Engineer: The target is peptidyl-tRNA hydrolase: MKQAIVARADLGMGRGKLAAQVAHASLSAYEDTDSQTRKRWKGEGQKKVVLKANGESELFQLADKAERAGIPHAIIRDAGHTQLDPGTVTALAVGPADDESVDRVTGDLSLY

The starting binder is an antibody Fv: VH: QITLKESGPTLVKPTQTLTLTCTVSGFSLTTVDVHWIRQPPGKALEWLGVIEPDGDKAYNAAFMSRLTITKDNSKNQVVLTMNNMDPVDTATYYCARSSKYLQAAGYWGQGTLVTVSS VL: DIQMTQSPSSLSASVGDRVTITCKASQDVARFLAWYQQKPGKAPKLLIYDGKYLRTGVPDRFSGSGYGTDFTFTISSLQPEDIATYFCQQINEYPWTFGQGTKLEIK

Predicted structure:
């Protein structure tokens, strides 16, 4: 099983901010996950993949797809303490879930 | 499939207490907000209040003195209680939720018309 | 409370016409504005969120624009099934507040 984290490549985030947004997304989606799935994912080594998206519209479409499929997910909005407008979407995490379920949502995306 | 459904009395007498139950399916009340919103006939929607995943609440100040929202996560139920009903409270009452990625109400119950009359 | 004011309150147009509805917030709501369609006897249906993004399954003849206090909702080519009341909502703060609605009719 795995978690896919989709980050905005078009925002030009520095490495530190990208890492922080990916970490926030991963934790938030984990909190959306049932206890048995959490335990299994942790026991298997918490596999993560980081993928890229080119805009907010793409992240919203992926989030809707995950929601309709019943897959754990979380979207991360910037609070407005940076150069970004308040509410700007920076990342989406999908899973943890079985690889096929995650791939049905994010399988067409390129690695970051 | 995500669903919400309001149930309760459709006729209430003035001064009585209204109790409505929103029964949800396809999601956990521990992960999303649930809102109560009403619409008087021919008028704009009015937000009544919200109950959050952790049980925190916010109420519209116009109704706060007579409004209580509670939930039971294990029963998938959110309960609206409104005291001292008056004919001006005649409305269709909706429960609604945001999605996890939206802040707007993306999922609504069908609504239940509550008539307050002698 | 943030007051939401819609214009016009009613509108009549022909199939194929471009329709525009405006919504003004009494305070800055940034991007946190939604547009709904409501048909008689039905619950509201979310069309547009964050001022401009279409909900999945909403036809692309619908669009939204604006930021802060002034927002616009557009139907690029009116269809017979678009007969409804349309209204905006701010989601920037509680209490959530809604516009009074625009009743759209087809000639």

Where do they meet?

Analyst: The site spans a helical face from Glu56 to Arg68, a strand from His73 to Arg77, a loop around Gly87, and Asp32 on another helix. The antibody engages it mainly through CDR-H3, CDR-L1 and CDR-L2. Its heavy and light residues carry H: and L:, numbered sequentially along each chain, while target residues have no prefix. All structures and binding changes here are computational predictions rather than observations.

Engineer: The first trial is H:Tyr101Gln. This CDR-H3 tyrosine lies against Ala63, Asp64, Glu67 and Ile75, hydrogen-bonding to Asp64 and, through its backbone, to Arg77. What happens?

Analyst: The modelled interaction gets much weaker than with the parent sequence, meaning the best design so far. No reliable pose emerges. Glutamine can still form hydrogen bonds, but probably cannot replace the ring's broad surface between helix and strand.

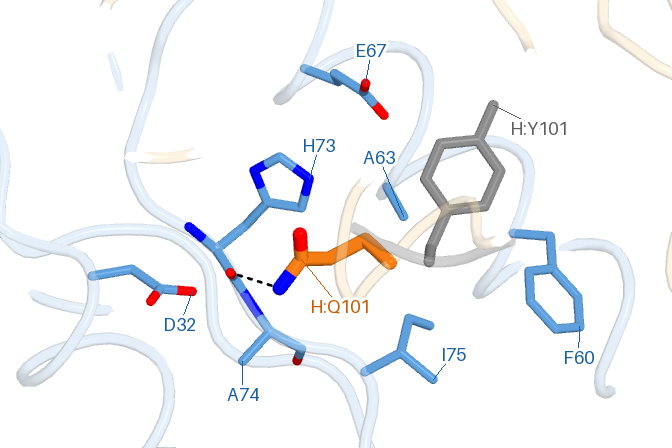
H:Tyr101Gln near Ala63, Glu67 and Ile75, with the old side chain gray, the new one orange and target residues blue. Dashes in these pictures mark polar contacts in a single prediction; the description keeps to bonds found in a majority of the models.

Engineer: In CDR-L1, L:Arg31 forms a salt bridge with Glu56 and touches Gly87, but sits near the like charge of Arg77. What does L:Arg31Phe do?

Analyst: The modelled interface deteriorates sharply, and the antibody cannot be placed with confidence. Losing the salt bridge likely costs more than relieving the repulsion gains.

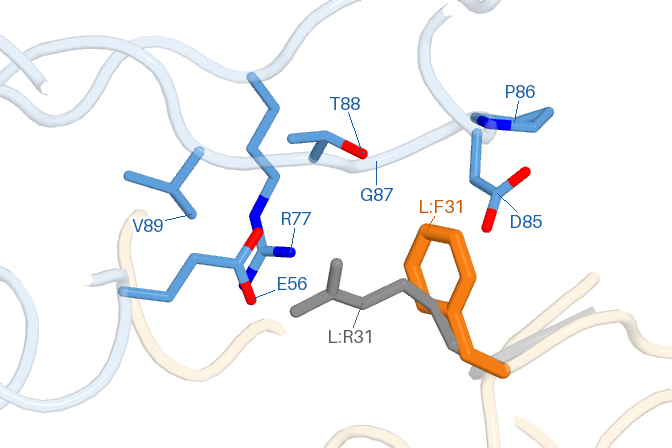
L:Arg31Phe, overlaid on the parent pose, near Glu56, Arg77 and Gly87.

Engineer: And L:Tyr53Arg? That CDR-L2 tyrosine hydrogen-bonds to Glu56 and rests against Ser57 and Phe60.

Analyst: It makes the modelled interaction far weaker, leaving the pose uncertain. Arginine could in principle pair with Glu56, but a flexible, charged chain is presumably a poor replacement for a ring beside Phe60.

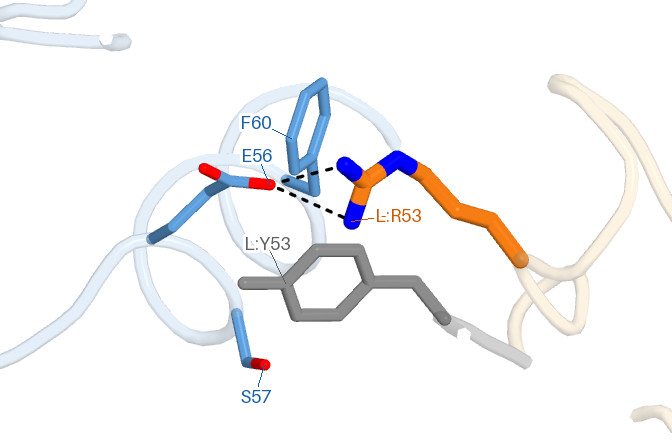
L:Tyr53Arg beside Glu56, Ser57 and Phe60.

Engineer: H:Tyr101Leu puts an aliphatic side chain where the tyrosine meets Ala63, Asp64, Glu67 and Ile75. How does it fare?

Analyst: The modelled interface deteriorates greatly, with no dependable arrangement to inspect. Hydrophobicity alone seems insufficient, since leucine lacks the tyrosine's reach, flat face and hydrogen-bonding group.

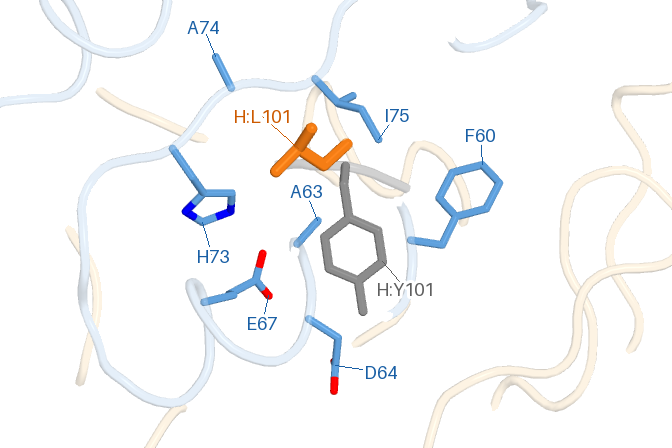
H:Tyr101Leu, overlaid on the parent pose, near Ala63, Asp64, Glu67 and Ile75.

Engineer: Next door, H:Lys100 touches His73, forms a salt bridge with Asp32 and bonds to Glu67 through its backbone. What about H:Lys100Asn?

Analyst: The modelled interaction gets stronger, and this variant becomes the parent sequence. Asparagine gives up those contacts to lie against Ala74 and Ile75 and hydrogen-bond to the Ile75 backbone. H:Tyr101 also reaches Phe60, and H:Gln103 gains a hydrogen bond to Arg77. The short amide may seat the loop better along the strand, outweighing the lost salt bridge.

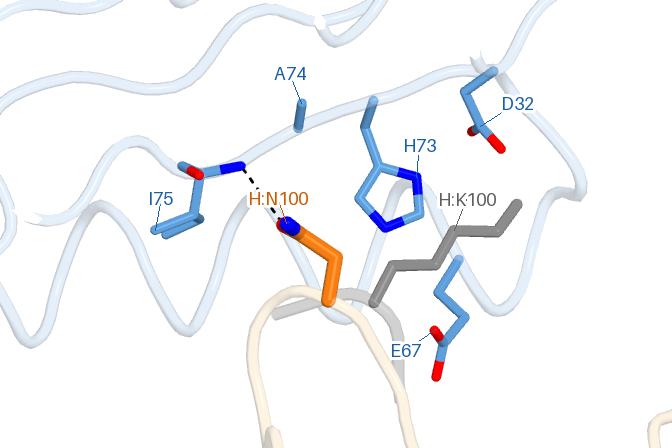
H:Lys100Asn with Asp32, His73, Ala74 and Ile75.

Engineer: L:Asp50 in CDR-L2 makes a salt bridge with Arg77. What comes of L:Asp50Glu?

Analyst: A much weaker modelled interaction, without a trustworthy pose. The charge is unchanged, so the extra methylene probably puts the carboxylate in the wrong place or crowds its neighbours.

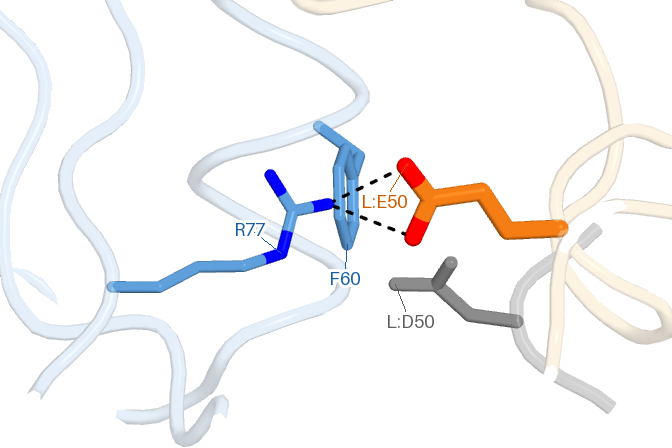
L:Asp50Glu beside Phe60 and Arg77.

Engineer: In CDR-H3, H:Gln103 now leans on Arg77 and hydrogen-bonds to it. How does H:Gln103Leu compare?

Analyst: The modelled interface improves, so the substitution joins H:Asn100 in the parent sequence. Leucine stays against Arg77 without the hydrogen bond, and a bond from H:Ser99 to Glu67 also goes. Arginine offers a hydrocarbon stem as well as a charge, and leucine may cover it at a lower cost in shedding water.

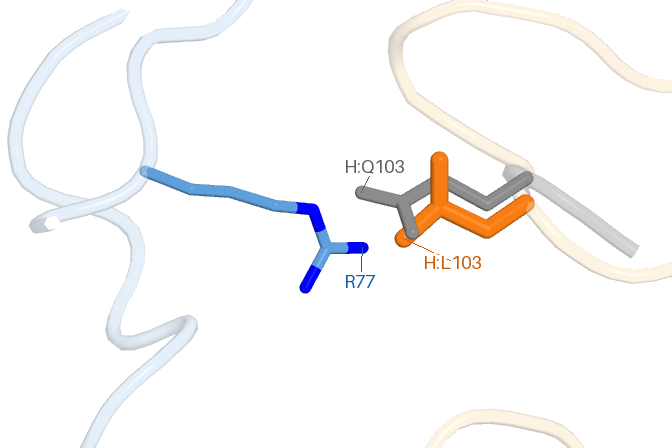
H:Gln103Leu next to Arg77.

Engineer: L:Phe32 in CDR-L1 sits against Gly87. What is the effect of L:Phe32Glu?

Analyst: The modelled interaction becomes far weaker, and no convincing complex is predicted. Glycine leaves its backbone accessible to a flat ring, and a carboxylate that prefers water likely suits that surface poorly.

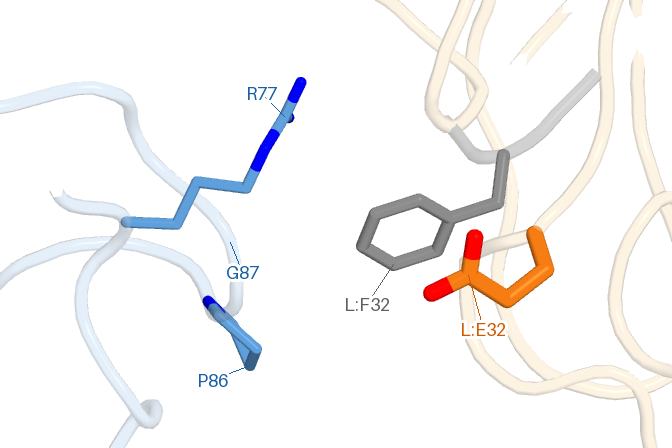
L:Phe32Glu near Arg77, Pro86 and Gly87.

Engineer: In the current parent sequence, L:Arg31 pairs with Glu56 and also hydrogen-bonds to the Gly87 backbone. What about L:Arg31Asn?

Analyst: The modelled interface deteriorates severely, with the antibody's placement unresolved. Together with the phenylalanine result, this suggests that the position needs arginine's length and positive charge to link Glu56 with the loop.

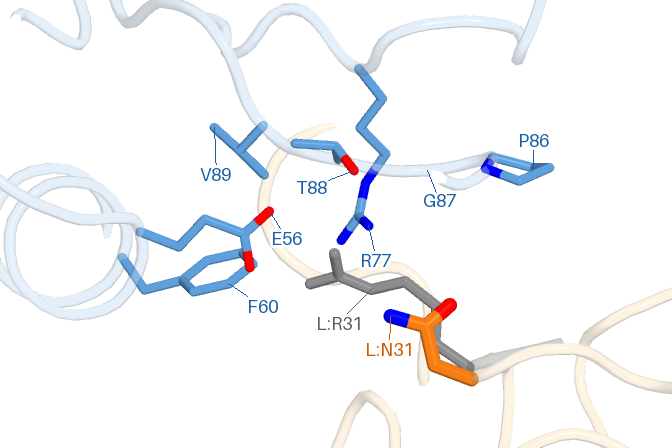
L:Arg31Asn, overlaid on the parent pose, near Glu56, Arg77 and Gly87.

Engineer: H:Asn100Tyr replaces the amide that contacts Ala74 and Ile75 with a ring. What is predicted?

Analyst: The modelled interaction gets much weaker, and the contacts cannot be read reliably. Tyrosine may be too bulky and rigid for a spot that accommodates compact asparagine or flexible lysine.

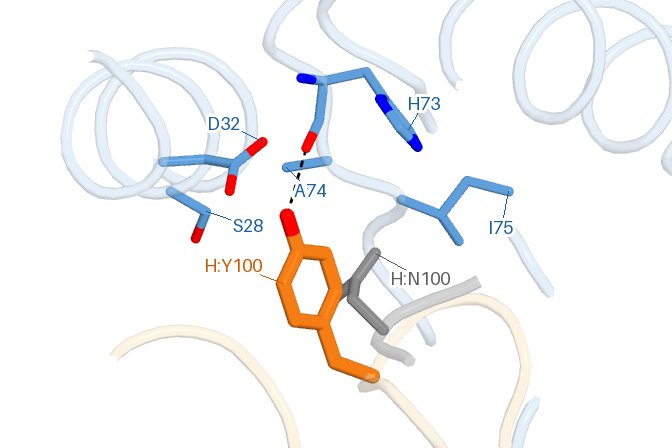
H:Asn100Tyr with Asp32, His73, Ala74 and Ile75.

Engineer: And H:Asn100Asp, which turns the amide bonded to the Ile75 backbone into a carboxylate?

Analyst: The modelled interface deteriorates by a wide margin. Aspartate still bonds to the Ile75 backbone, and its own backbone bonds to Arg77, but the packing against Ala74 and Ile75 disappears, as does the H:Tyr107 bond to Glu67. With the shape nearly unchanged, the likely problem is negative charge near acidic Asp32 and Glu67.

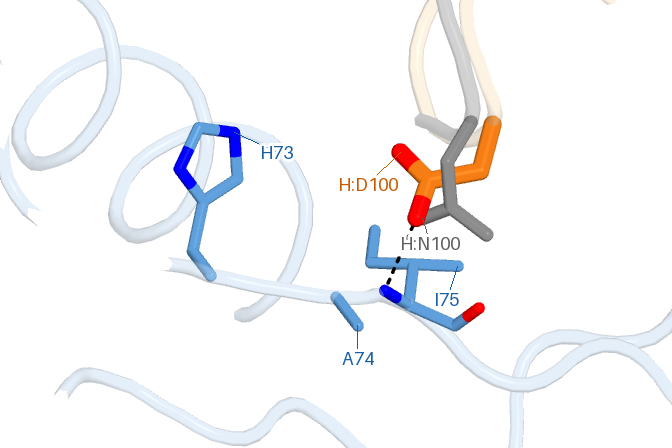
H:Asn100Asp beside His73, Ala74 and Ile75.

Engineer: H:Tyr107, at the end of CDR-H3, hydrogen-bonds to Glu67. What follows from H:Tyr107Ala?

Analyst: The modelled interaction gets weaker. Alanine makes no lasting contact with the target, and H:Asn100 loses its hold on Ala74 and Ile75. The tyrosine may therefore brace the loop as well as engage Glu67.

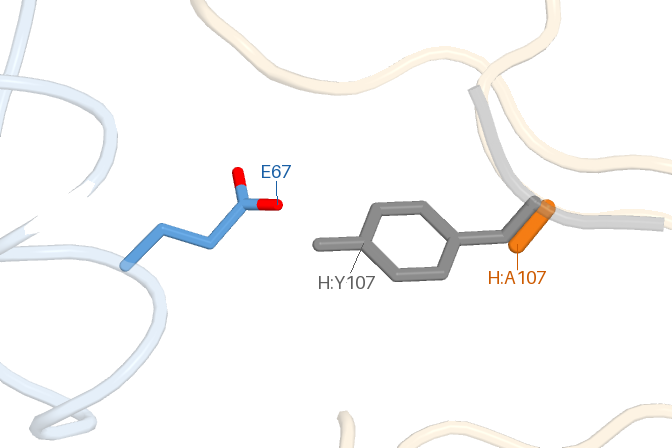
H:Tyr107Ala near Glu67.

Engineer: The framework residue L:Tyr49 touches Phe60. How does the L:Tyr49Ile trial turn out?

Analyst: The modelled interface deteriorates. Isoleucine still touches Phe60, and L:Tyr53 gains packing against Glu56. However, H:Asn100 trades its Ala74 contact and Ile75 backbone bond for a hydrogen bond to Asp32, and H:Ile2 loses contact with Glu67. Replacing the ring with a branched chain perhaps shifts how both antibody chains sit.

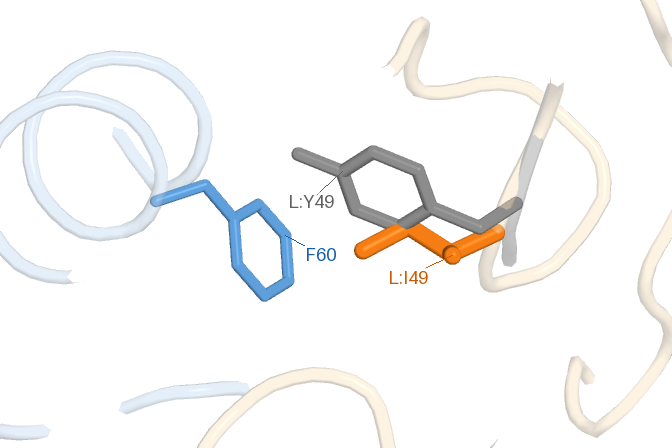
L:Tyr49Ile next to Phe60.

Engineer: What about L:Asp50Gln, a neutral amide in place of the aspartate paired with Arg77?

Analyst: There the modelled interaction is far weaker, and no pose is credible. Glutamine removes the charge and, like glutamate, lengthens the side chain. Both results point to a need for a short acid.

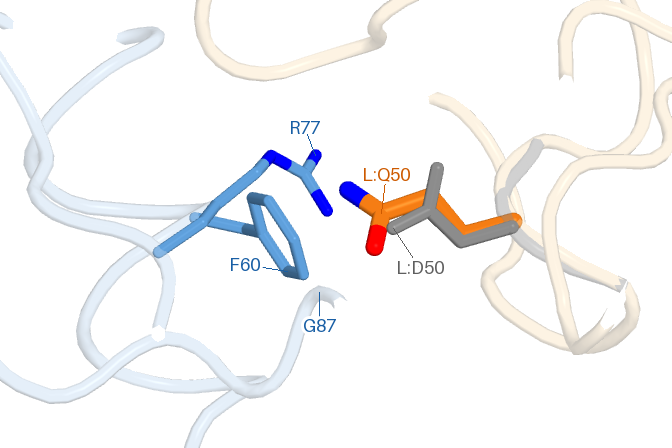
L:Asp50Gln, overlaid on the parent pose, near Phe60, Arg77 and Gly87.

Engineer: H:Tyr101 currently contacts Ala63, Asp64, Glu67 and Ile75, with its hydroxyl bonded to Asp64. What does H:Tyr101Trp do?

Analyst: The modelled interface improves, and the parent sequence takes on this substitution. Tryptophan keeps that packing and the backbone bond to Arg77, adds Phe60, and hydrogen-bonds to Glu67 instead of Asp64. H:Asn100 loses its packing against Ile75. The larger ring probably fills the space between helix and strand more fully, offering an aromatic face that glutamine and leucine lack.

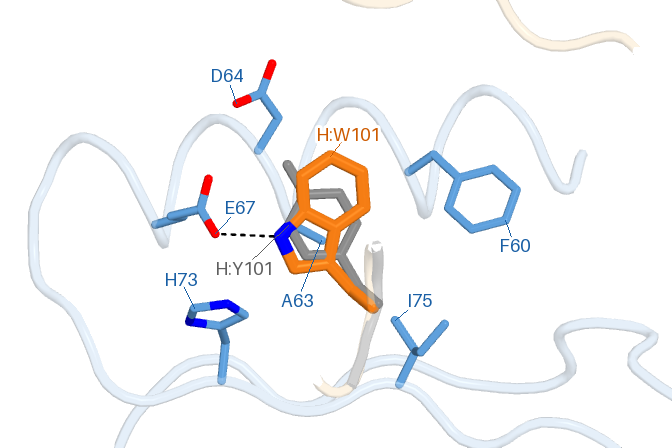
H:Tyr101Trp among Phe60, Ala63, Asp64, Glu67 and Ile75.

Engineer: L:Phe32Ala swaps the ring against Gly87 for a methyl group. What is the result?

Analyst: The modelled interaction gets much weaker. Alanine has no persistent target contact, and L:Arg31 loses both its packing and its hydrogen bond at Gly87, although the H:Asn100 backbone gains a bond to Arg77. The ring seems to cover the target loop and position its neighbour, which also fits the glutamate result.

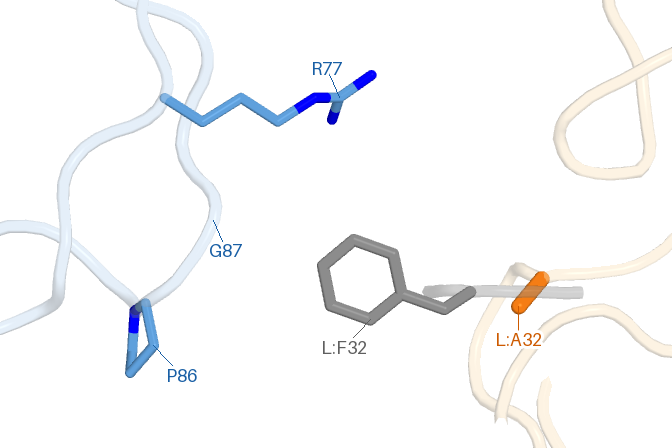
L:Phe32Ala near Arg77, Pro86 and Gly87.

Engineer: Which design ranks best overall?

Analyst: The one carrying H:Lys100Asn, H:Tyr101Trp and H:Gln103Leu, whose modelled interaction is far stronger than at the start, with a confidently predicted interface. Its sequence is: VH: QITLKESGPTLVKPTQTLTLTCTVSGFSLTTVDVHWIRQPPGKALEWLGVIEPDGDKAYNAAFMSRLTITKDNSKNQVVLTMNNMDPVDTATYYCARSSNWLLAAGYWGQGTLVTVSS VL: DIQMTQSPSSLSASVGDRVTITCKASQDVARFLAWYQQKPGKAPKLLIYDGKYLRTGVPDRFSGSGYGTDFTFTISSLQPEDIATYFCQQINEYPWTFGQGTKLEIK

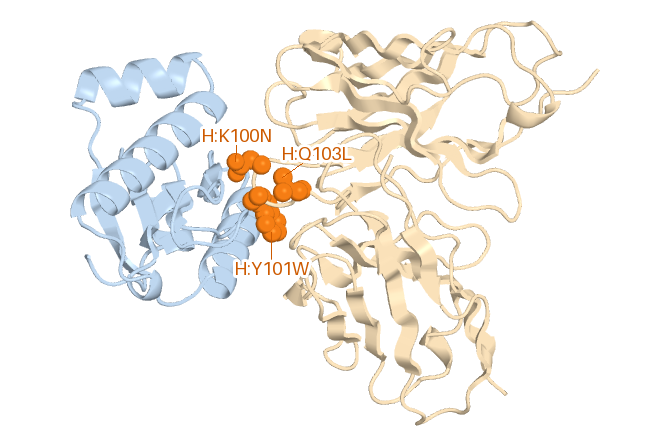
The whole final complex, with the target pale blue, the binder pale orange and the side chains that differ from the start as orange spheres.

Engineer: What does this target want from a binder?

Analyst: In the heavy chain, the predictions favor a large aromatic at H:101, best of all tryptophan, spanning the helical face and Ile75. They favor a small neutral amide at H:100 for the strand backbone and leucine at H:103 against Arg77. H:Tyr107 holds Glu67, alongside a salt bridge from H:Arg97 that no trial tests.

In the light chain, they favor the long, positive L:Arg31 for Glu56 and the short, negative L:Asp50 for Arg77, with rings at L:49 and L:53 against Phe60 and at L:32 against Gly87. They argue against replacing those rings with nonaromatic side chains, putting a bulky ring or an acid at H:100, neutralizing L:Arg31, or lengthening L:Asp50 even when its charge is kept.